Scientist: This site on a TlpA family protein disulfide reductase from Sphingobacteriaceae mixes greasy side chains with acidic ones and exposed backbone. How does a 65-residue minibinder cover the grease while satisfying the polar groups?

The target sequence is MRGQVVLIDFWGSWCGPCKVSMPHLKGLYSKYKENGFEIVGIAQEHGKTLEVSKNSWNNAIGELGLEWINVLNNDGKEQFDIVKAYHVRGFPTKILLDEEGKVLLRVTASATNDIDRALQDIYGF

The starting binder is QPFFRFSVSRLDLSEEEFRELWREFIGFLRAYRRAARNGSSRPRREIREAVRLLLALLISRPRRR

The predicted pose of the binder on its target:
């Protein structure tokens, strides 16, 4: 099952650096998705209500043209707070998981080159 | 639907059972990717809840020494 990897991308519409990095992430997705690379977006929003947070989330997904599955942490946080449970202390945060669900790489802020290198090592291009 | 087999209140999966469910999740993500080419990246609530459950199971699974 080599090549079956998942990137969990923690982001939010308020996060400028997250949004600036999205074109690059879309490029990586396009490059590797046919080889087994998948992305799950986990958004944390800061609206005064869940409804406001949903609106910000939906608008940002549309504006950024995101084509992978996205989940809003705010909606269902009381059952399981993904951001808290994964110890995400800042945005952006990316966690790369292998085919068995084990963490290969965890990067924060501007360390996105490590993701590029990891995918090149996994896929050979 | 493979994700509806999970129960949030009880997490007693073996390593083998978890690997099988993780493989099913990856297969689901791949199938979802095909659907997203038709213009939707926002899954229905039931699917979002299933993803949340799987991510909870991932961090709850026993660690080997």
């Amino acid at each position: 099952m080599r090549g079956q990897v998942v990137l969990i991308d923690f982001w939010g519409s308020w996060c400028g650096p997250c949004k600036v990095s999205m074109p690059h992430l879309k490029g990586l997705y396009s490059k590797y998705k046919e080889n087994g690379f998948e992305i799950v977006g986990i958004a944390q929003e800061h609206g005064k209500t869940l409804e406001v947070s949903k609106n910000s989330w939906n608008n940002a997904i549309g504006e950024l043209g995101l084509e992978w599955i996205n989940v809003l942490n705010n909606d269902g946080k009381e059952q399981f707070d993904i951001v808290k449970a994964y110890h995400v202390r800042g945005f952006p945060t990316k966690i790369l998981l292998d085919e068995e669900g084990k963490v290969l790489l965890r990067v924060t802020a501007s360390a996105t080159n490590d993701i590029d290198r990891a995918l090149q090592d996994i896929y050979g291009f | 639907q493979p994700f509806f087999r999970f129960s949030v209140s009880r997490l007693d999966l073996s390593e083998e059972e978890f690997r099988e469910l993780w493989r099913e999740f990856i297969g689901f993500l791949r199938a979802y990717r095909r659907a997203a080419r038709n213009g939707s990246s926002r899954p229905r609530r039931e699917i979002r809840e299933a993803v949340r459950l799987l991510l909870a199971l991932l961090i709850s699974r026993p660690r080997r020494r």

Colleague: It lays two helices against the site. The first covers target V6, V40 and L97, while the second runs past target D75 toward F80 and Y86. Nothing here is measured; every structure and outcome comes from a structure prediction model.

Scientist: The first step swaps binder Y to W at position 32, S to W at 41 and R to K at 45. Does that undermine what the starting design does well?

Colleague: Yes, predicted binding falls sharply. Binder Y32 originally rests on target I69, S41 hydrogen-bonds to the backbone of target L66 and N70, and R45 pairs with target D75. The variant has no reliable placement. Tryptophan may crowd the serine's space, but the swaps cannot be judged separately.

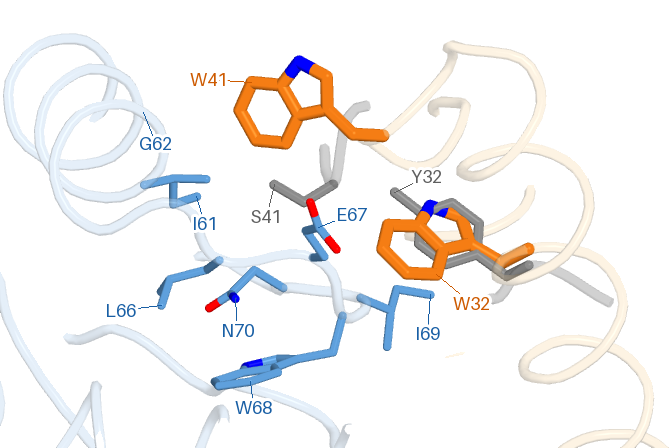
Binder S41W and Y32W near target L66, E67, I69 and N70, with old side chains gray, new ones orange and target residues blue. Here and below, any dashes link polar atoms that lie close in one sampled model; the text follows the consensus of the predictions, so the two can differ.

Scientist: Does R to A at position 63 reduce the binder's affinity?

Colleague: No, it raises the predicted affinity, and this becomes the running best. Neither residue, on the second helix, keeps a lasting hold on the target, and some contacts elsewhere disappear, so the interface does not explain the gain.

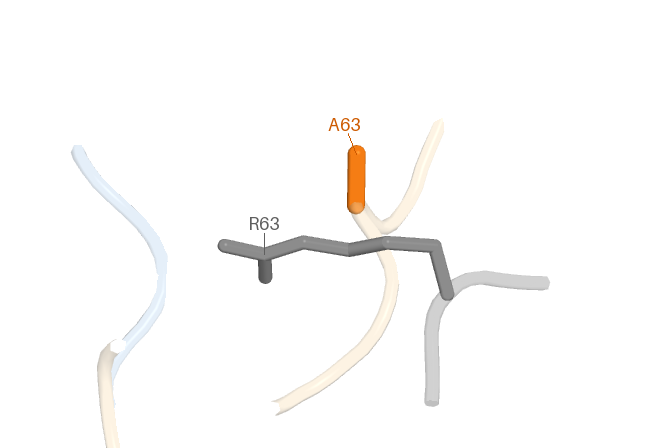
Binder R63A, with no target residue close enough to draw.

Scientist: Take F to Y at position 25, F to M at 28 and R to Q at 64. Does that variant retain, exceed or fall short of the running best's binding?

Colleague: It is predicted to fall far short. In the running best, binder F25 grazes target V40, F28 leans on target I69, and R64 lies against target K102. The model cannot dock the variant convincingly, leaving the responsible swap unknown.

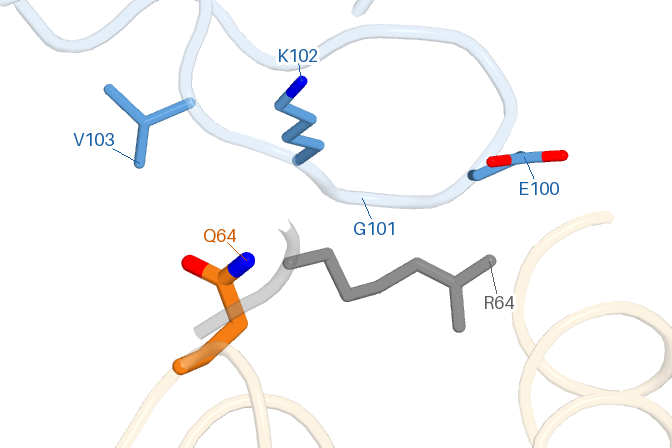
Binder R64Q, laid onto the earlier design's pose, near target E100, G101, K102 and V103.

Scientist: Does R to S at position 52 favour binding or disfavour it?

Colleague: It strongly disfavours predicted binding. Binder R52 reaches from the second helix to hydrogen-bond with the backbone of target L72, N73, D75, G76 and F80, while lying against I82. With serine, no dependable complex emerges, presumably because it is too short to reach that backbone.

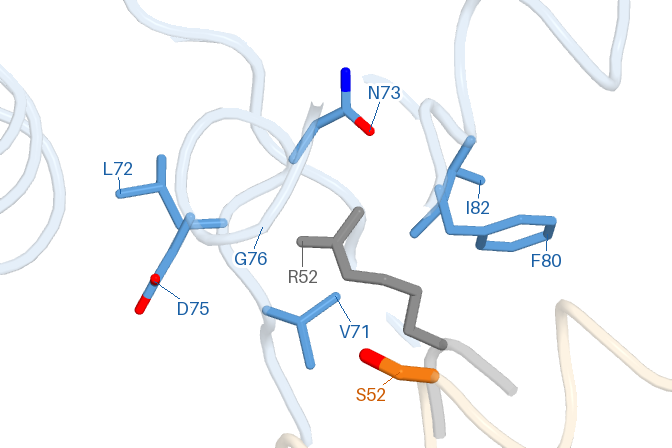
Binder R52S among target L72, N73, D75, G76, F80 and I82.

Scientist: If R to E at position 52 were built, would it beat the running best?

Colleague: Probably not; it is expected to bind far worse, and its placement is again uncertain. Backbone carbonyls need hydrogen-bond donors, which arginine supplies and charged glutamate lacks. The swap would also bring negative charge near target D75.

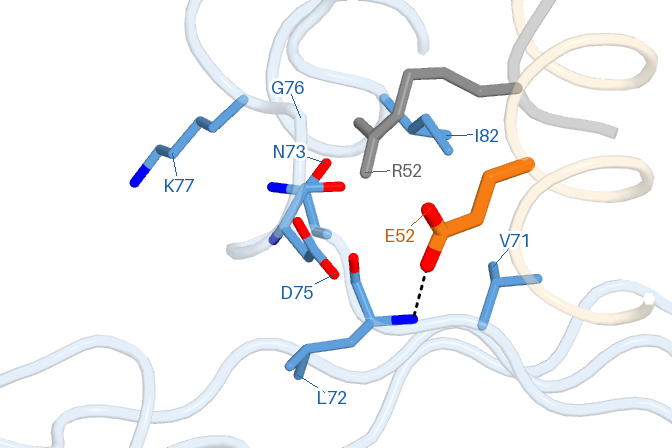
Binder R52E among target L72, N73, D75, G76 and I82.

Scientist: Is I to L at position 26, with Y to W at 32, worth pursuing?

Colleague: Yes, it is predicted to bind better, and both swaps carry forward. On the first helix, binder L26 keeps isoleucine's contact with target Q4 but trades V6 for E99. Binder W32 covers target I69, as tyrosine does. Either could supply the gain, and W32 alone seems unlikely to explain the first step's loss.

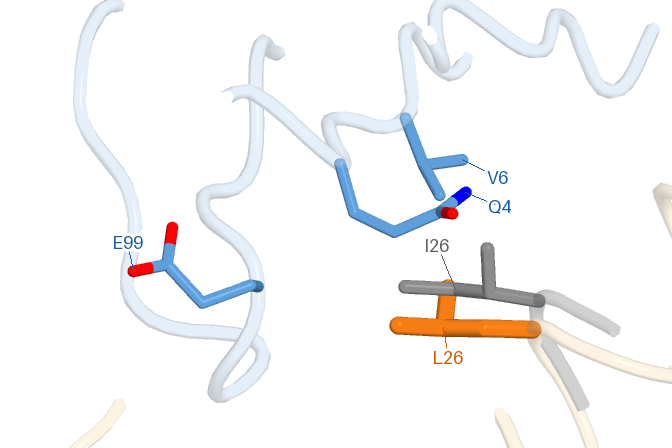
Binder I26L beside target Q4, V6 and E99.

Scientist: Does F to M at position 28, with R to D at 48, undermine the running best?

Colleague: Yes, severely, in the prediction. Binder M28 gives up phenylalanine's contact with target I69. Binder R48 lies along target W57 and V71 and forms a salt bridge with D75, whereas aspartate only brushes target N70 and V71. Lost packing and reversed charge could both contribute.

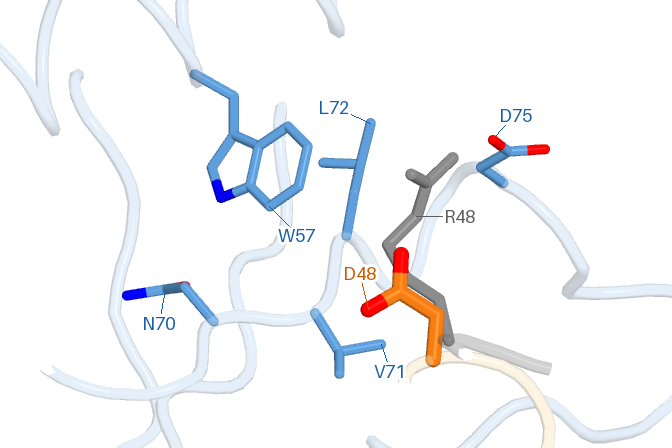
Binder R48D near target W57, N70, V71 and D75.

Scientist: Does R to Q at position 52, with L to A at 55, reduce affinity?

Colleague: Yes, computed affinity drops steeply, and the binder shifts. Its Q52 touches target F80 but makes none of arginine's backbone hydrogen bonds. Binder A55 keeps a backbone hydrogen bond to target Y86 while exchanging leucine's contact with I82 for F80. Both side chains shrink, so neither can be singled out.

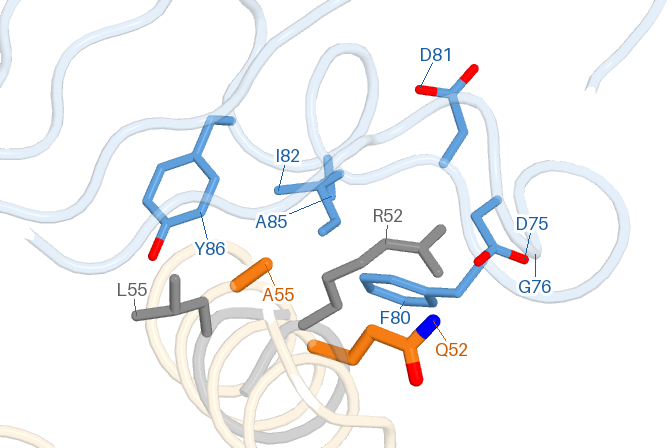
Binder R52Q and L55A near target D75, G76, F80, I82 and Y86.

Scientist: Consider L to I at position 29, R to I at 33 and R to T at 52. Is binding retained, exceeded or diminished?

Colleague: Greatly diminished, the model suggests, and it finds no trustworthy arrangement. In the running best, binder L29 nestles against target V6, E38 and V40, and R33 forms salt bridges with target E34 and E38. Given the serine result, losing binder R52 might suffice, so this says little about the other positions.

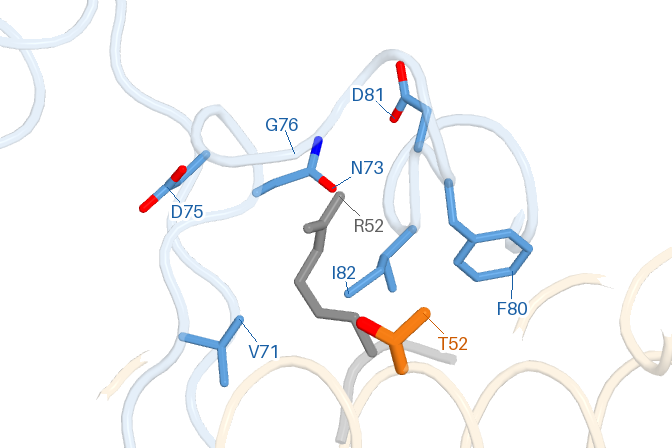
Binder R52T among target N73, D75, G76, F80 and I82.

Scientist: Does A to V at position 63 favour binding or disfavour it?

Colleague: It heavily disfavours it in the prediction. Binder A63 just skims target K102, and valine finds no stable partner. Valine's branching suits helices less well than alanine, which might matter, but the contacts hardly account for so large a loss.

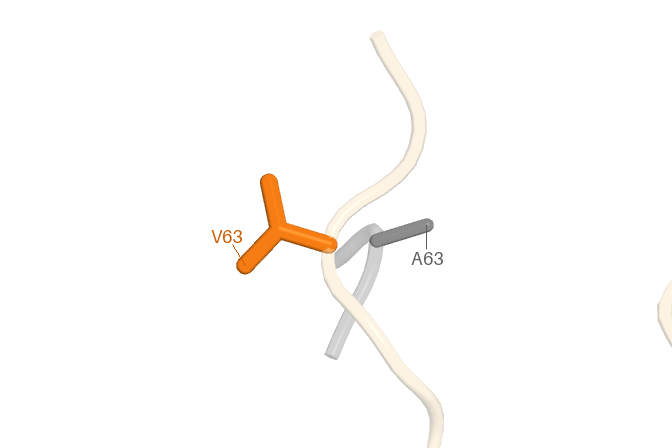
Binder A63V, with no target residue near enough to show.

Scientist: Would R to Q at position 45, with R to K at 48, beat the running best?

Colleague: Probably not; it is predicted to bind worse. Both binder arginines pair with target D75, and neither replacement does. Binder Q45 loses touch with the target, while K48 moves from target W57 and V71 to I69. Keeping a positive charge at 48 seems insufficient in this pairing.

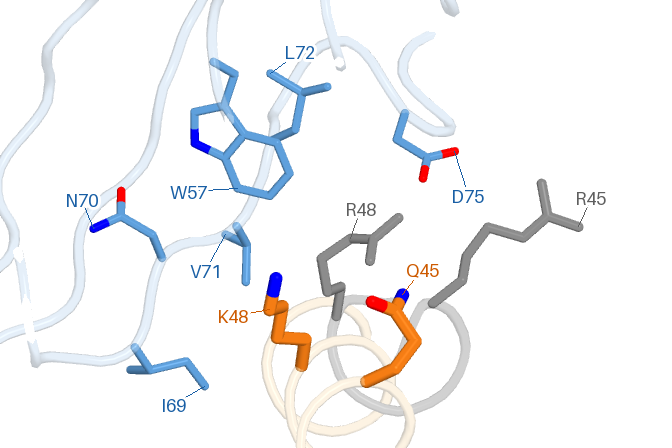
Binder R48K and R45Q near target W57, I69, V71 and D75.

Scientist: Is S to E at position 41, with R to E at 48, worth pursuing?

Colleague: No, it is expected to bind far worse. Binder E41 loses serine's hydrogen bonds to the backbone of target L66 and N70. Binder E48 still touches target V71, but now sits close to D75, so likely repulsion replaces a salt bridge. Their separate costs are unknown.

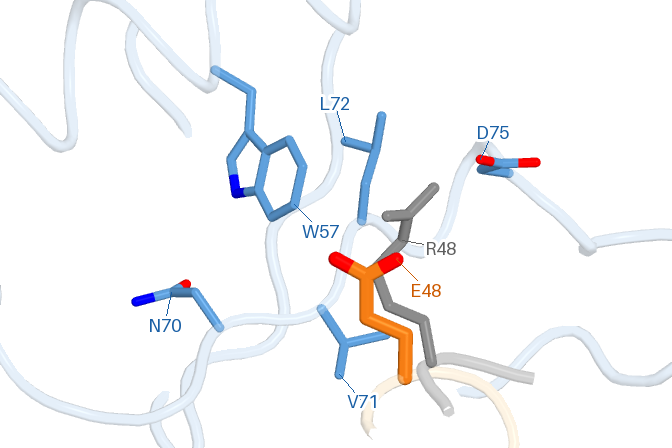
Binder R48E near target W57, V71 and D75.

Scientist: Do W to Y at position 22, A to E at 56 and R to Q at 65 undermine the running best?

Colleague: No, they build on its predicted binding, and all are kept. Binder Y22 lies along target E99, E100 and G101, giving up tryptophan's contact with L97 and hydrogen bond to E99's backbone. Binder E56 reaches target F80, where alanine only grazes I82. Binder position 65 stays unengaged. Elsewhere, binder R52 gains a backbone hydrogen bond to target L72, but the credit cannot be divided.

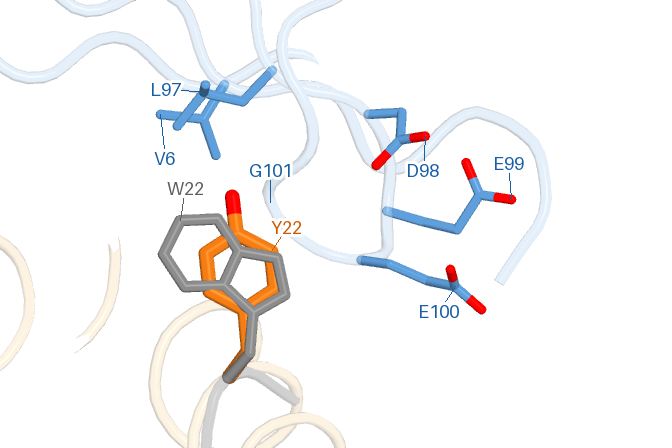
Binder W22Y beside target L97, E99, E100 and G101.

Scientist: Does I to A at position 59 reduce affinity?

Colleague: Yes, it lowers the modelled affinity. Binder I59, on the second helix, spans target F80 and Y86. Alanine touches A85 and Y86 but loses F80, and binder R45's salt bridge to target D75 also goes. The smaller side chain probably leaves this aromatic patch less well covered.

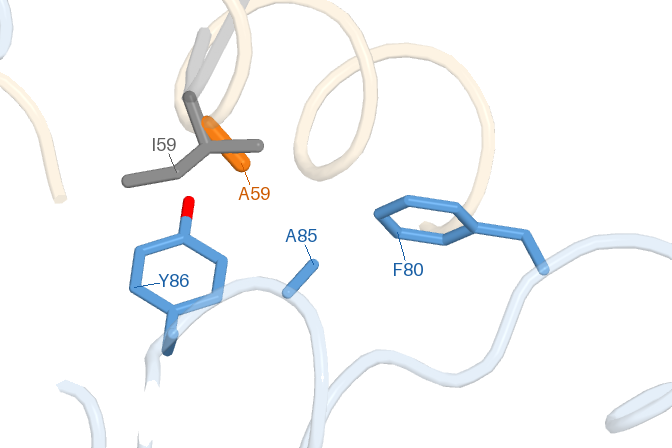
Binder I59A against target F80, A85 and Y86.

Scientist: With R to K at position 52, does binding hold, exceed the running best or fall short?

Colleague: It is predicted to fall short. Binder K52 still hydrogen-bonds to the backbone of target N73 and D75 and touches I82, but loses the bonds to L72, G76 and F80. Lysine keeps the charge and much of the reach, yet its amine apparently cannot match arginine's broad fan of donors.

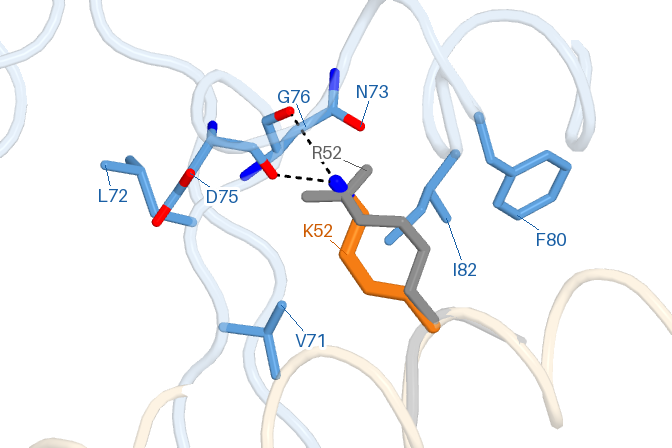
Binder R52K among target L72, N73, D75, G76, F80 and I82.

Scientist: Does S to P at position 9, together with R to K at 52, favour binding or disfavour it?

Colleague: It disfavours predicted binding by a wide margin. Binder position 9 sits in a loop and engages the target with neither residue. Binder K52 touches target F80 and keeps only the backbone bond to D75. The loss exceeds that of lysine alone, so proline may do indirect harm by constraining the loop.

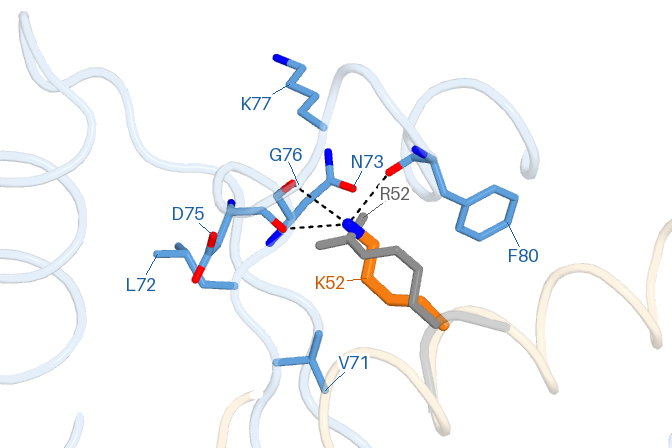
Binder R52K near target N73, D75, G76 and F80.

Scientist: If I to A at position 59 were built with P to I at 62, would it beat the running best?

Colleague: Most likely, yes; it is predicted to bind better, and both swaps stay. Binder A59 keeps target Y86 and loses F80, while I62 reaches target Y86 and L97, where proline has no lasting contact. The binder shifts, and its Y22 gains target L97 and a backbone hydrogen bond to D98. Since A59 alone is unfavourable, I62 appears to drive the gain, perhaps through added packing and a more regular helix. Whether it needs A59 is untested.

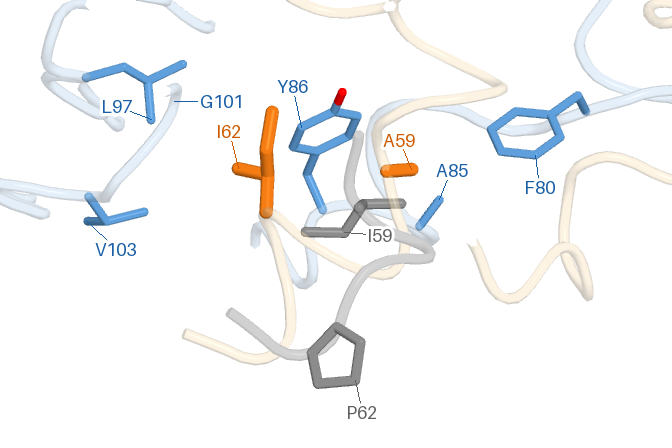
Binder I59A and P62I near target F80, A85, Y86 and L97.

Scientist: Which design is best overall?

Colleague: That last one, with a confidently modelled interface and predicted binding far better than the start. It carries Y22, L26, W32, E56, A59, I62, A63 and Q65.

Its sequence is QPFFRFSVSRLDLSEEEFRELYREFLGFLRAWRRAARNGSSRPRREIREAVRLLLELLASRIARQ

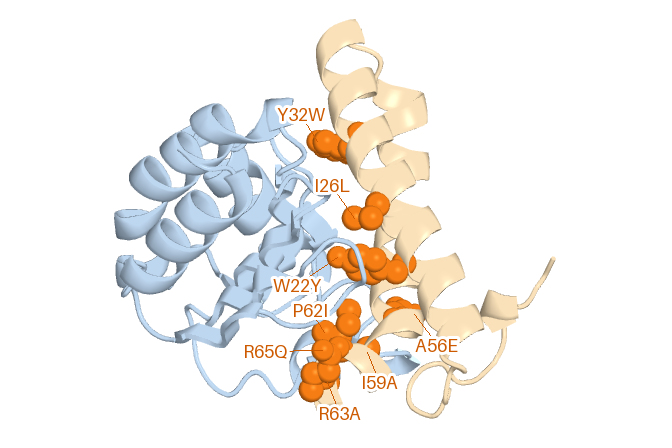
The final complex, with the target pale blue, the binder pale orange and side chains that differ from the start as orange spheres.

Scientist: So what does this target want from a binder?

Colleague: The predictions most clearly favour arginine at binder 52, donating hydrogen bonds to the target backbone between L72 and F80. They also favour arginine at binder 48, against target W57, though it is only changed alongside other positions.

Greasy and aromatic side chains carry much of the rest. Binder Y22 and I62 meet target L97, I62 also covers Y86, F25 and L29 cover target V6 and V40, and W32 lies on target W68 and I69. Binder R33 supplies a salt bridge to target E38. These roles are mostly inferred from the modelled structure.

At binder 63, the predictions prefer alanine to arginine or valine. They argue against shorter or acidic replacements at 52, even lysine there, acids at 48 facing target D75, and shrinking 59 without added packing nearby.